Student: The target is a barstar (barnase inhibitor) domain-containing protein from Kribbella.

Target sequence: MDVEARMPWLTTAPYLVEARELDATLRGLGQLGFWVVRAEAPEGGDVKDGLLVELSVRLGFSSLGAGSWAAFGDRLWDLLTARDETPVAVVIEGADLLLRRSLHTLVRCVHKLVSMTEGVGLSDAHAQRQVEYFFVGEWGGDAGAPALDG

Starting minibinder: SVDERKVAEIIFNAFKGEKDEEKEIENLLKAIGKSELSEEEVKKLKEIAEELIEEKKEEEKKR

A model of the two together, with the target as the first chain:
């Protein structure tokens, strides 16, 4: 599915999405047939554990060992290499708040998600599943999302 | 904010297109050094990069 053709306000993966563009982006992803997985940045507590638990729950992963990036990575690998060809959109809302609260957690999250997807694309496992990552926030970009019916 | 956007872009670009984890971390360190980020942001990102390097070394020792 061609994200940038359908949603021309999104230019370079992984995508930085302005909060005002989120509704149009979700509609575009739905029209492209993505399984949209929405995760919210934790508001308090241990930000790392909260994000890992939130992502694990939304992706349908086991919560056992949820405080571990290694365990999350193993489960993400299984998702990326599954025979199900339904494209997946992982939408992380409040990513700007995540950056402010724990830059470390944001870096670890992006590292795990992006490196894993790149690694699967180059492996003999023949990853056929499209997975795209969307980091939503108040990033200060143009309000350029087109108005759509709806 | 624009500053937060720049930090996120540095992180994204350091990790994409590269499958060698040690080289990804080196790319992050290079991008930080060329950036217009504040000294505090640079310090935080360097500490994170150093933690990633140390974590990788510990994994290799256990093999």
């Amino acid at each position: 599915m061609d994200v940038e053709a359908r949603m021309p306000w999104l230019t370079t993966a992984p995508y930085l999405v302005e909060a005002r563009e989120l509704d149009a982006t979700l509609r575009g992803l739905g029209q492209l047939g993505f399984w949209v997985v929405r995760a919210e940045a934790p508001e308090g507590g241990d930000v790392k554990d909260g994000l890992l638990v939130e992502l694990s729950v939304r992706l349908g992963f086991s919560s056992l060992g949820a405080g571990s990036w290694a365990a999350f990575g193993d489960r993400l690998w299984d998702l990326l290499t599954a025979r199900d060809e339904t494209p997946v959109a992982v939408v992380i809302e409040g990513a700007d708040l995540l950056l402010r609260r724990s830059l470390h957690t944001l870096v670890r999250c992006v590292h795990k998600l992006v490196s894993m997807t790149e690694g699967v694309g180059l492996s003999d496992a023949h990853a056929q599943r499209q997975v795209e990552y969307f980091f939503v926030g108040e990033w200060g970009g143009d309000a350029g999302a087109p108005a759509l019916d709806g | 904010s624009v500053d937060e956007r720049k930090v996120a872009e540095i992180i994204f670009n350091a990790f994409k297109g590269e499958k060698d984890e040690e080289k990804e971390i080196e790319n992050l360190l290079k991008a930080i050094g060329k950036s217009e980020l504040s000294e505090e942001e640079v310090k935080k990102l360097k500490e994170i990069a150093e933690e990633l390097i140390e974590e990788k070394k510990e994994e290799e020792k256990k093999r």

Tutor: Every structure and outcome here is predicted rather than measured.

Student: What does p.Asn13Lys + p.Leu29Ile do to the binder?

Tutor: Neither original residue steadily touches the target, and the prediction hardly moves. The replacements also stay clear, which probably explains it. The starting design stays.

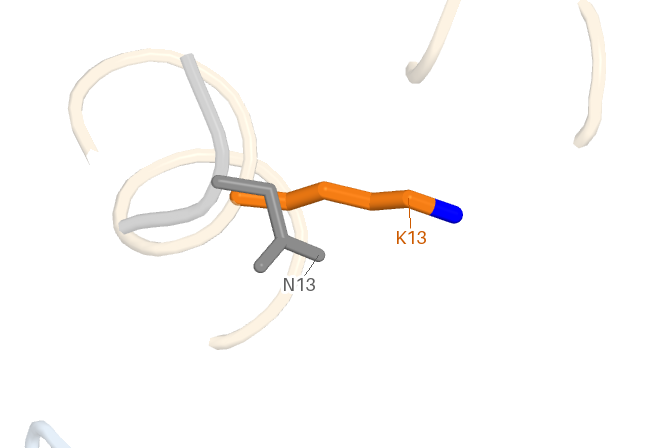
The p.Asn13Lys site, old side chain gray and new orange, has no target residue (blue in other close-ups) near enough to draw. These views use one predicted model apiece and draw its polar contacts as dashes; the text follows the consensus of the predictions, so the two can differ.

Student: And p.Phe12Leu + p.Lys44Asp?

Tutor: Phe12 rests against target Pro14, Leu16, Val110 and Phe135, while Lys44 grazes target Leu103. The calculation has no real preference. Both replacements keep those contacts, suggesting that the hydrophobic patch around position 12 needs no aromatic partner.

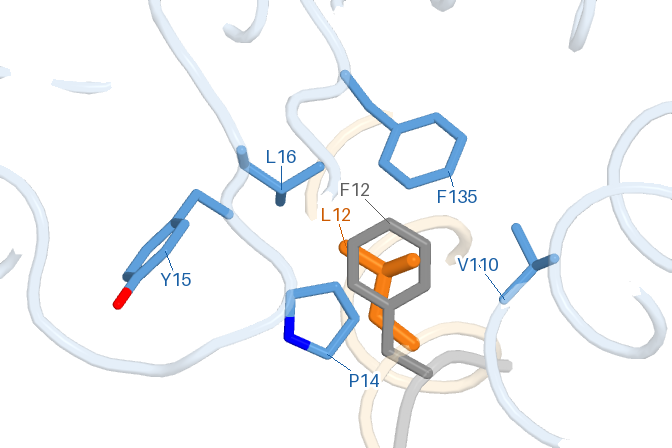
Mutation p.Phe12Leu beside target Pro14, Leu16, Val110 and Phe135.

Student: What about p.Leu52Phe, in the third helix?

Tutor: Leu52 lies against target Arg108. The modelled interaction stays about as strong. The ring also reaches target Val107 and His111, apparently to little benefit.

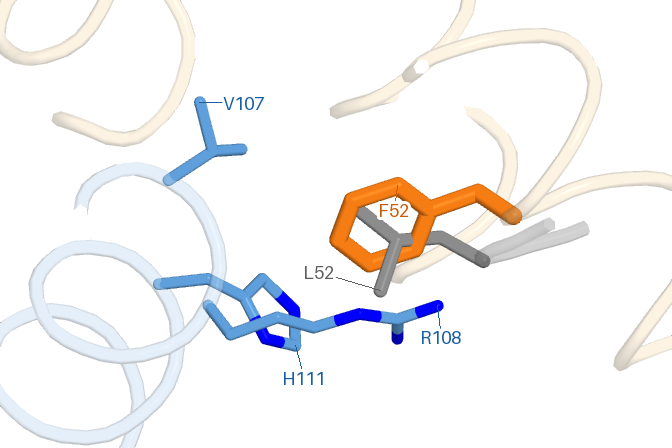
Mutation p.Leu52Phe with target Val107, Arg108 and His111.

Student: How does p.Ile11Phe + p.Lys19Phe fare?

Tutor: Ile11, in the first helix, meets target Val107 and Val110; loop residue Lys19 touches target Leu122. This mutant is strongly disfavored by the calculation, and cannot be reliably placed on the target. A ring at 11 may crowd the valines, but either mutation could be responsible.

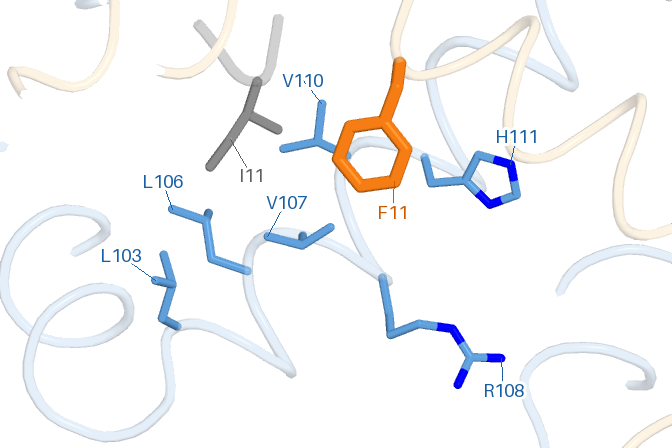
Mutation p.Ile11Phe, laid onto the earlier design's pose, near target Val107 and Val110.

Student: What happens with p.Arg5Ile?

Tutor: Arg5 forms a salt bridge with target Glu18 and leans on target Trp139. The result is a predicted loss. Isoleucine keeps the tryptophan contact but cannot pair with glutamate, a plausible cost. Binder Val2 also loses its backbone hydrogen bond to target Trp139, and binder Glu9 leaves target Leu16.

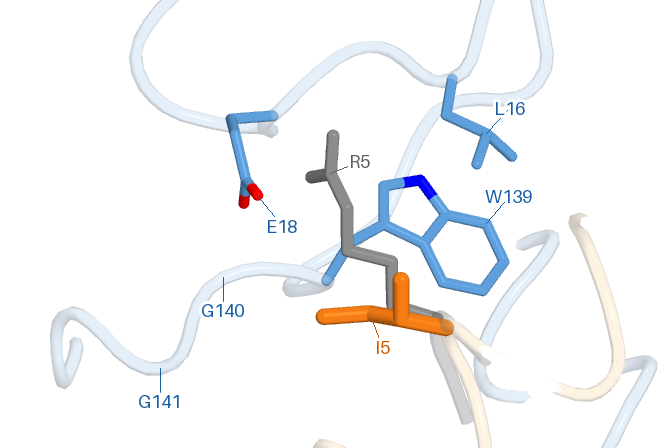
Mutation p.Arg5Ile near target Leu16, Glu18 and Trp139.

Student: And next door, p.Glu4Asp?

Tutor: Glu4 touches target Leu99 and Trp139 and forms a salt bridge with target Arg100, close to the like charge of target Asp96. Predicted binding is essentially unchanged. The shorter aspartate keeps the bridge and avoids Asp96 but lies less closely against Arg100, possibly an even trade.

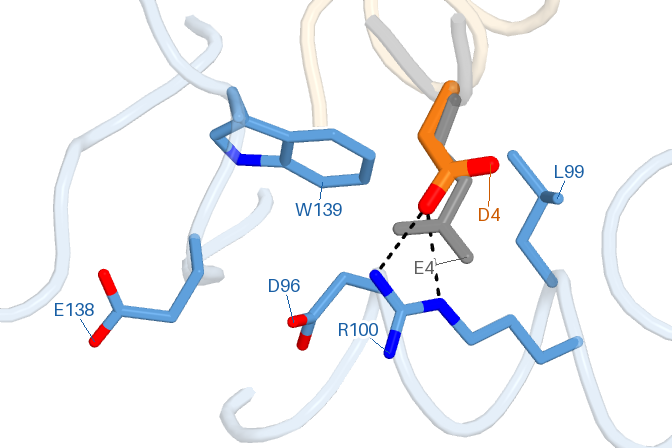
Mutation p.Glu4Asp among target Asp96, Leu99, Arg100 and Trp139.

Student: What does p.Val2Arg do?

Tutor: Val2 bonds backbone to backbone with target Trp139 and touches target Gly140. The model rates this mutant about level. Arginine exchanges that bond for one to the Gly140 backbone and a salt bridge with target Asp142, perhaps too exposed to water to add much.

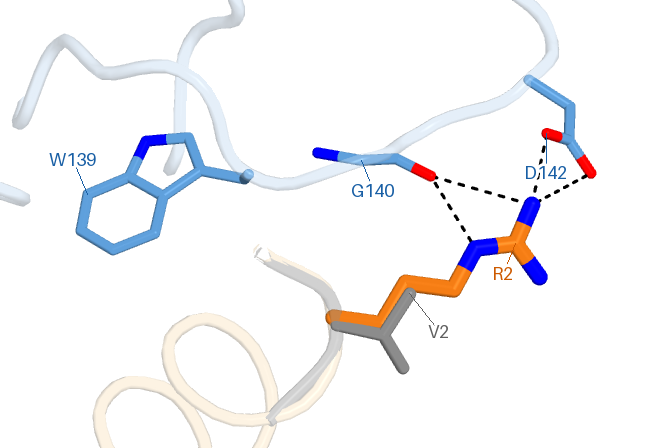
Mutation p.Val2Arg with target Trp139, Gly140 and Asp142.

Student: How about p.Phe12Ile + p.Glu24Gln?

Tutor: Phe12 occupies the hydrophobic patch, and Glu24, in the second helix, hydrogen-bonds to target His111 and Ser115. This is a large predicted gain and becomes the best design so far. Ile12 keeps the same partners, Gln24 bonds to His111 and rests against Ser115, and binder Lys16 now touches target Pro14. Isoleucine may fit better, or a neutral amide may be easier to bury than a charge; neither mutation is tested alone.

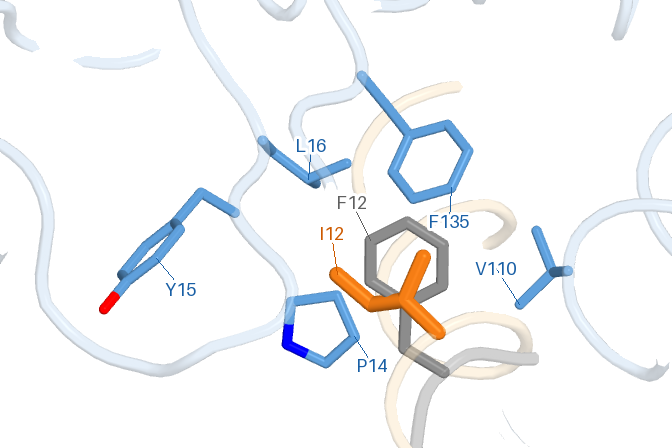
Mutation p.Phe12Ile beside target Pro14, Leu16, Val110 and Phe135.

Student: On that background, what of p.Lys19Pro + p.Glu21Pro?

Tutor: Lys19 touches target Leu122, and Glu21 meets target His111 and Ser115. The modelled interaction gets stronger, so both mutations carry forward. Pro19 reaches target Glu118 as well as Leu122, and the Pro21 backbone hydrogen-bonds to His111. Prolines restrict the backbone and may steady the turn into the second helix.

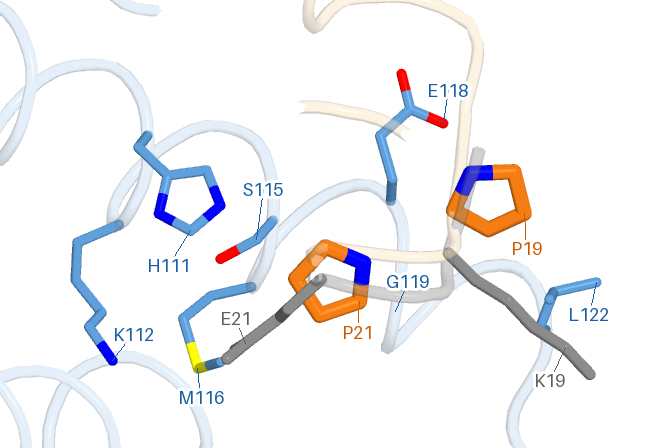
Mutations p.Lys19Pro + p.Glu21Pro near target His111, Ser115, Glu118 and Leu122.

Student: And p.Ser1His + p.Glu4His?

Tutor: Ser1 makes a backbone hydrogen bond with target Glu138, and Glu4 pairs with target Arg100. The mutant is less likely to bind, by the model. His1 has no lasting contact, His4 offers Arg100 a hydrogen bond instead of a salt bridge, and binder Val2 loses its backbone bond. The binder's tip may loosen, though the cause is uncertain.

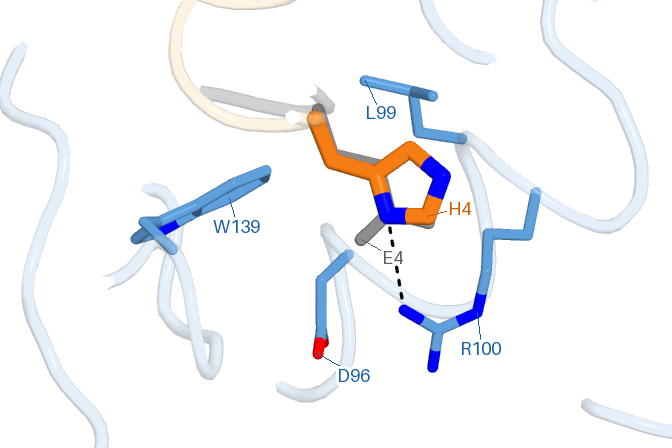
Mutation p.Glu4His among target Asp96, Leu99, Arg100 and Trp139.

Student: What comes of p.Pro19Asn + p.Pro21Phe?

Tutor: Pro19 contacts target Glu118 and Leu122, and Pro21 bonds to target His111. There is no clear predicted gain or loss, so the prolines stay. Asn19 keeps the same neighbours, Phe21 lies against His111, and binder Gln24 bonds to target Ser115. Proline seems not to be the only solution here.

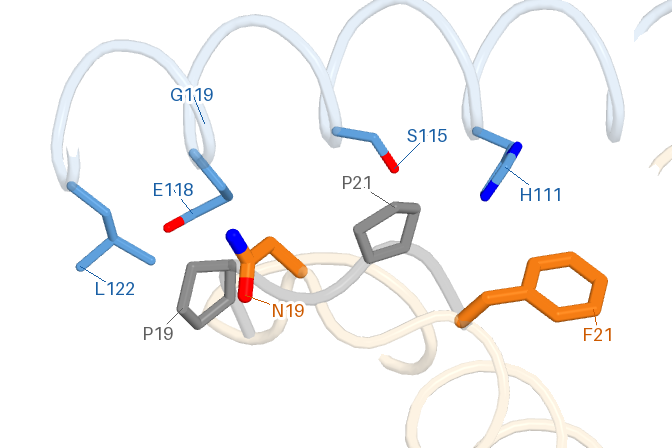
Mutations p.Pro19Asn + p.Pro21Phe near target His111, Glu118 and Leu122.

Student: What about p.Lys44Ala + p.Leu45Phe?

Tutor: Lys44 skims target Leu103, and Leu45 sits against it. The pair is predicted to destabilize the complex. Ala44 remains marginal and Phe45 adds target Val107, but binder Ile12, Pro19 and Pro21 lose contacts. The larger ring may shift the binder, although its effect is not isolated.

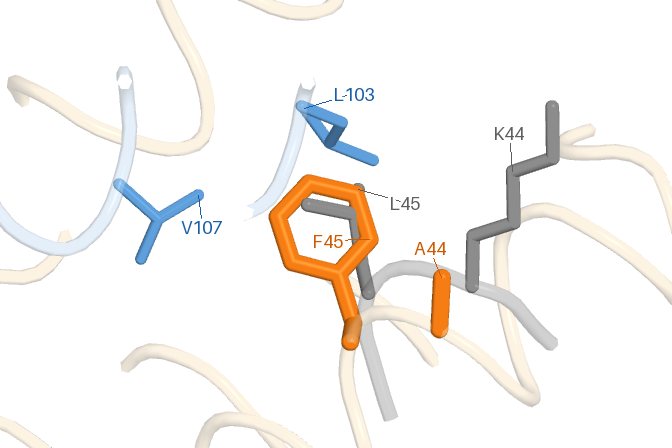
Mutations p.Lys44Ala + p.Leu45Phe with target Leu103 and Val107.

Student: And p.Ile25Leu?

Tutor: Ile25, in the second helix, touches target His111. Leucine is favored by the calculation and joins the best design so far. It also touches His111, while binder Phe15 loses target Val107, so the contacts don't explain the gain. Leucine's greater preference for helices might contribute.

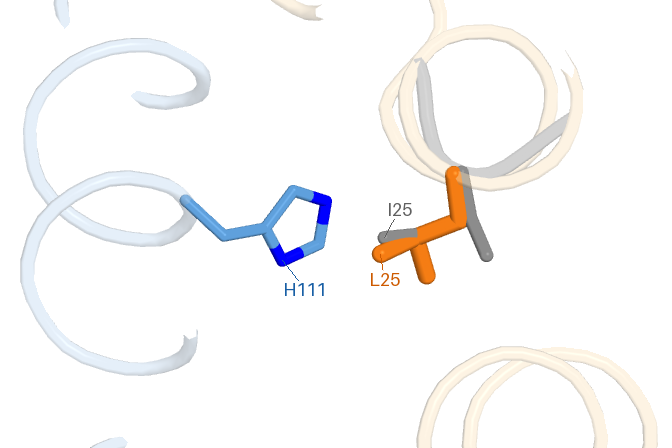
Mutation p.Ile25Leu beside target His111.

Student: How does p.Arg5Lys fare?

Tutor: In this design Arg5 touches only target Trp139. Predicted binding holds steady. Lysine keeps that contact; given the earlier isoleucine result, a long, positive side chain may suit the position even without a steady salt bridge.

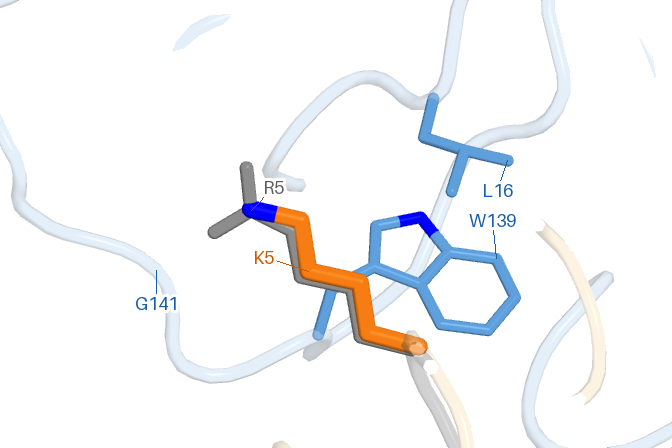
Mutation p.Arg5Lys near target Leu16 and Trp139.

Student: What does p.Val2Ala + p.Lys16Arg do?

Tutor: Val2 bonds to target Trp139 and touches target Gly140; Lys16 bonds to the backbone of target Ala13 and touches target Pro14. The calculation is indifferent. The hydrogen bonds survive, which may be enough, while Ala2 leaves Gly140 and Arg16 swaps Pro14 for target Thr12.

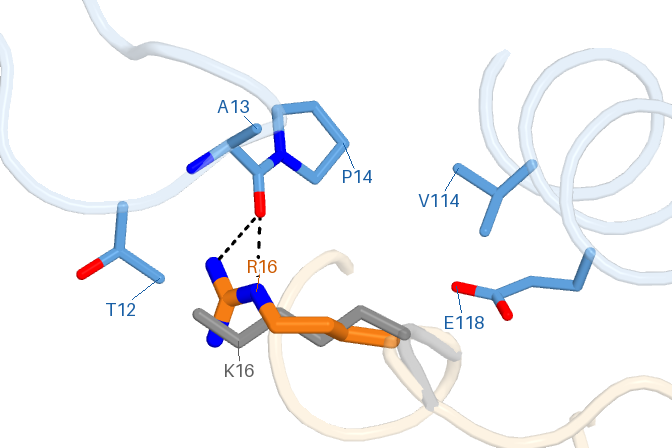
Mutation p.Lys16Arg with target Thr12, Ala13 and Pro14.

Student: And p.Glu4Pro + p.Ile53Leu?

Tutor: Glu4 has its salt bridge to target Arg100, while Ile53 has no steady partner. The mutant is about as likely to bind, by the model. Leu53 stays clear, and Pro4 still touches target Leu99 and Trp139, but the bridge and the backbone bonds of binder Ser1 and Val2 disappear. They seem dispensable, so losing them cannot by itself explain the double histidine result.

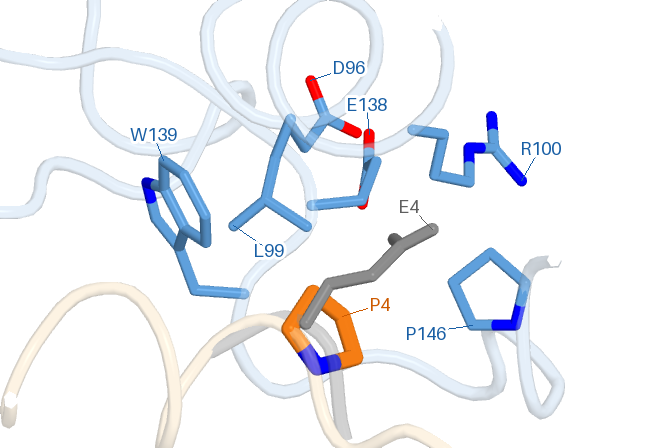
Mutation p.Glu4Pro among target Leu99, Arg100 and Trp139.

Student: What about p.Asn13Thr + p.Gln24Val?

Tutor: Asn13 makes no lasting contact, and Gln24 lies against target His111 and Ser115. The modelled interaction gets much weaker. Neither replacement holds the target, and binder Ile12, Lys16 and Pro19 lose contacts. Short, nonpolar Val24 is the likelier cause, since position 13 tolerates lysine, but threonine and valine both branch near the backbone and could each unsettle a helix.

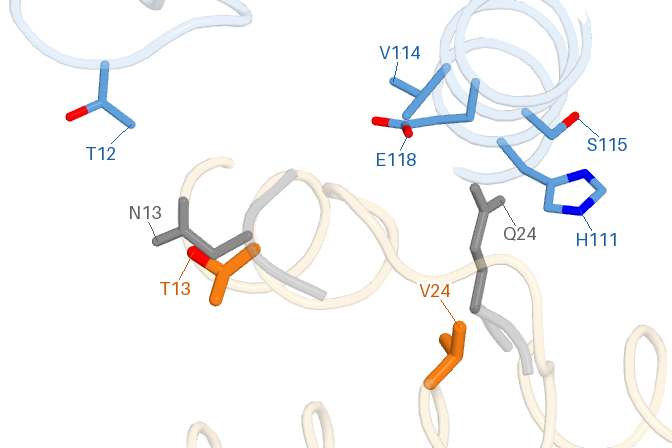
Mutations p.Asn13Thr + p.Gln24Val with target Thr12, His111 and Ser115.

Student: Which design is best overall?

Tutor: The one carrying p.Phe12Ile + p.Lys19Pro + p.Glu21Pro + p.Glu24Gln + p.Ile25Leu. The calculation strongly favors it over the start, and its interface is predicted with confidence.

Final sequence: SVDERKVAEIIINAFKGEPDPEKQLENLLKAIGKSELSEEEVKKLKEIAEELIEEKKEEEKKR

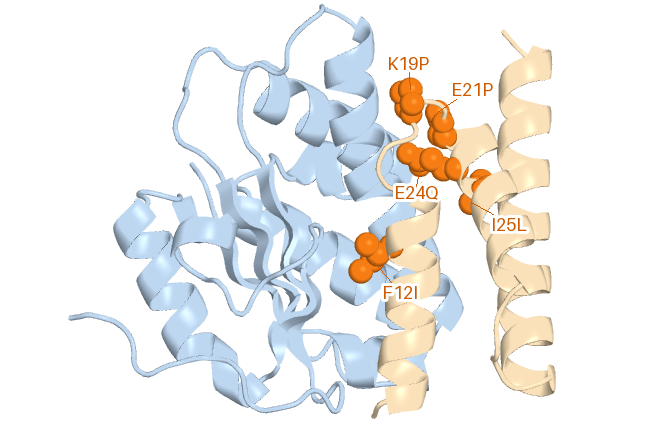
The final complex, with the target pale blue, the binder pale orange and side chains that differ from the start as orange spheres.

Student: So what does this target want from a binder?

Tutor: The predictions favor a hydrophobic face on the first helix: binder Ala8, Ile11, Ile12 and Phe15 cover target Pro14, Leu16, Val107, Val110, Val114, Phe135 and Trp139, and an aliphatic side chain suffices at 12. On the third helix, Leu45 and Ile48 cover target Leu103 and Glu55 pairs with target Arg108, though positions 8, 15, 48 and 55 are never varied.

Along target His111, Ser115, Glu118 and Leu122, they favor leucine at 25 and, as parts of paired changes, glutamine at 24 and prolines at 19 and 21, where asparagine and phenylalanine together do about as well. Position 5 suits arginine or lysine, while 2 and 4 accept several side chains.

They argue against isoleucine at 5 and against these pairs: histidines at 1 and 4, Ala44 with Phe45, and especially phenylalanines at 11 and 19 or Thr13 with Val24.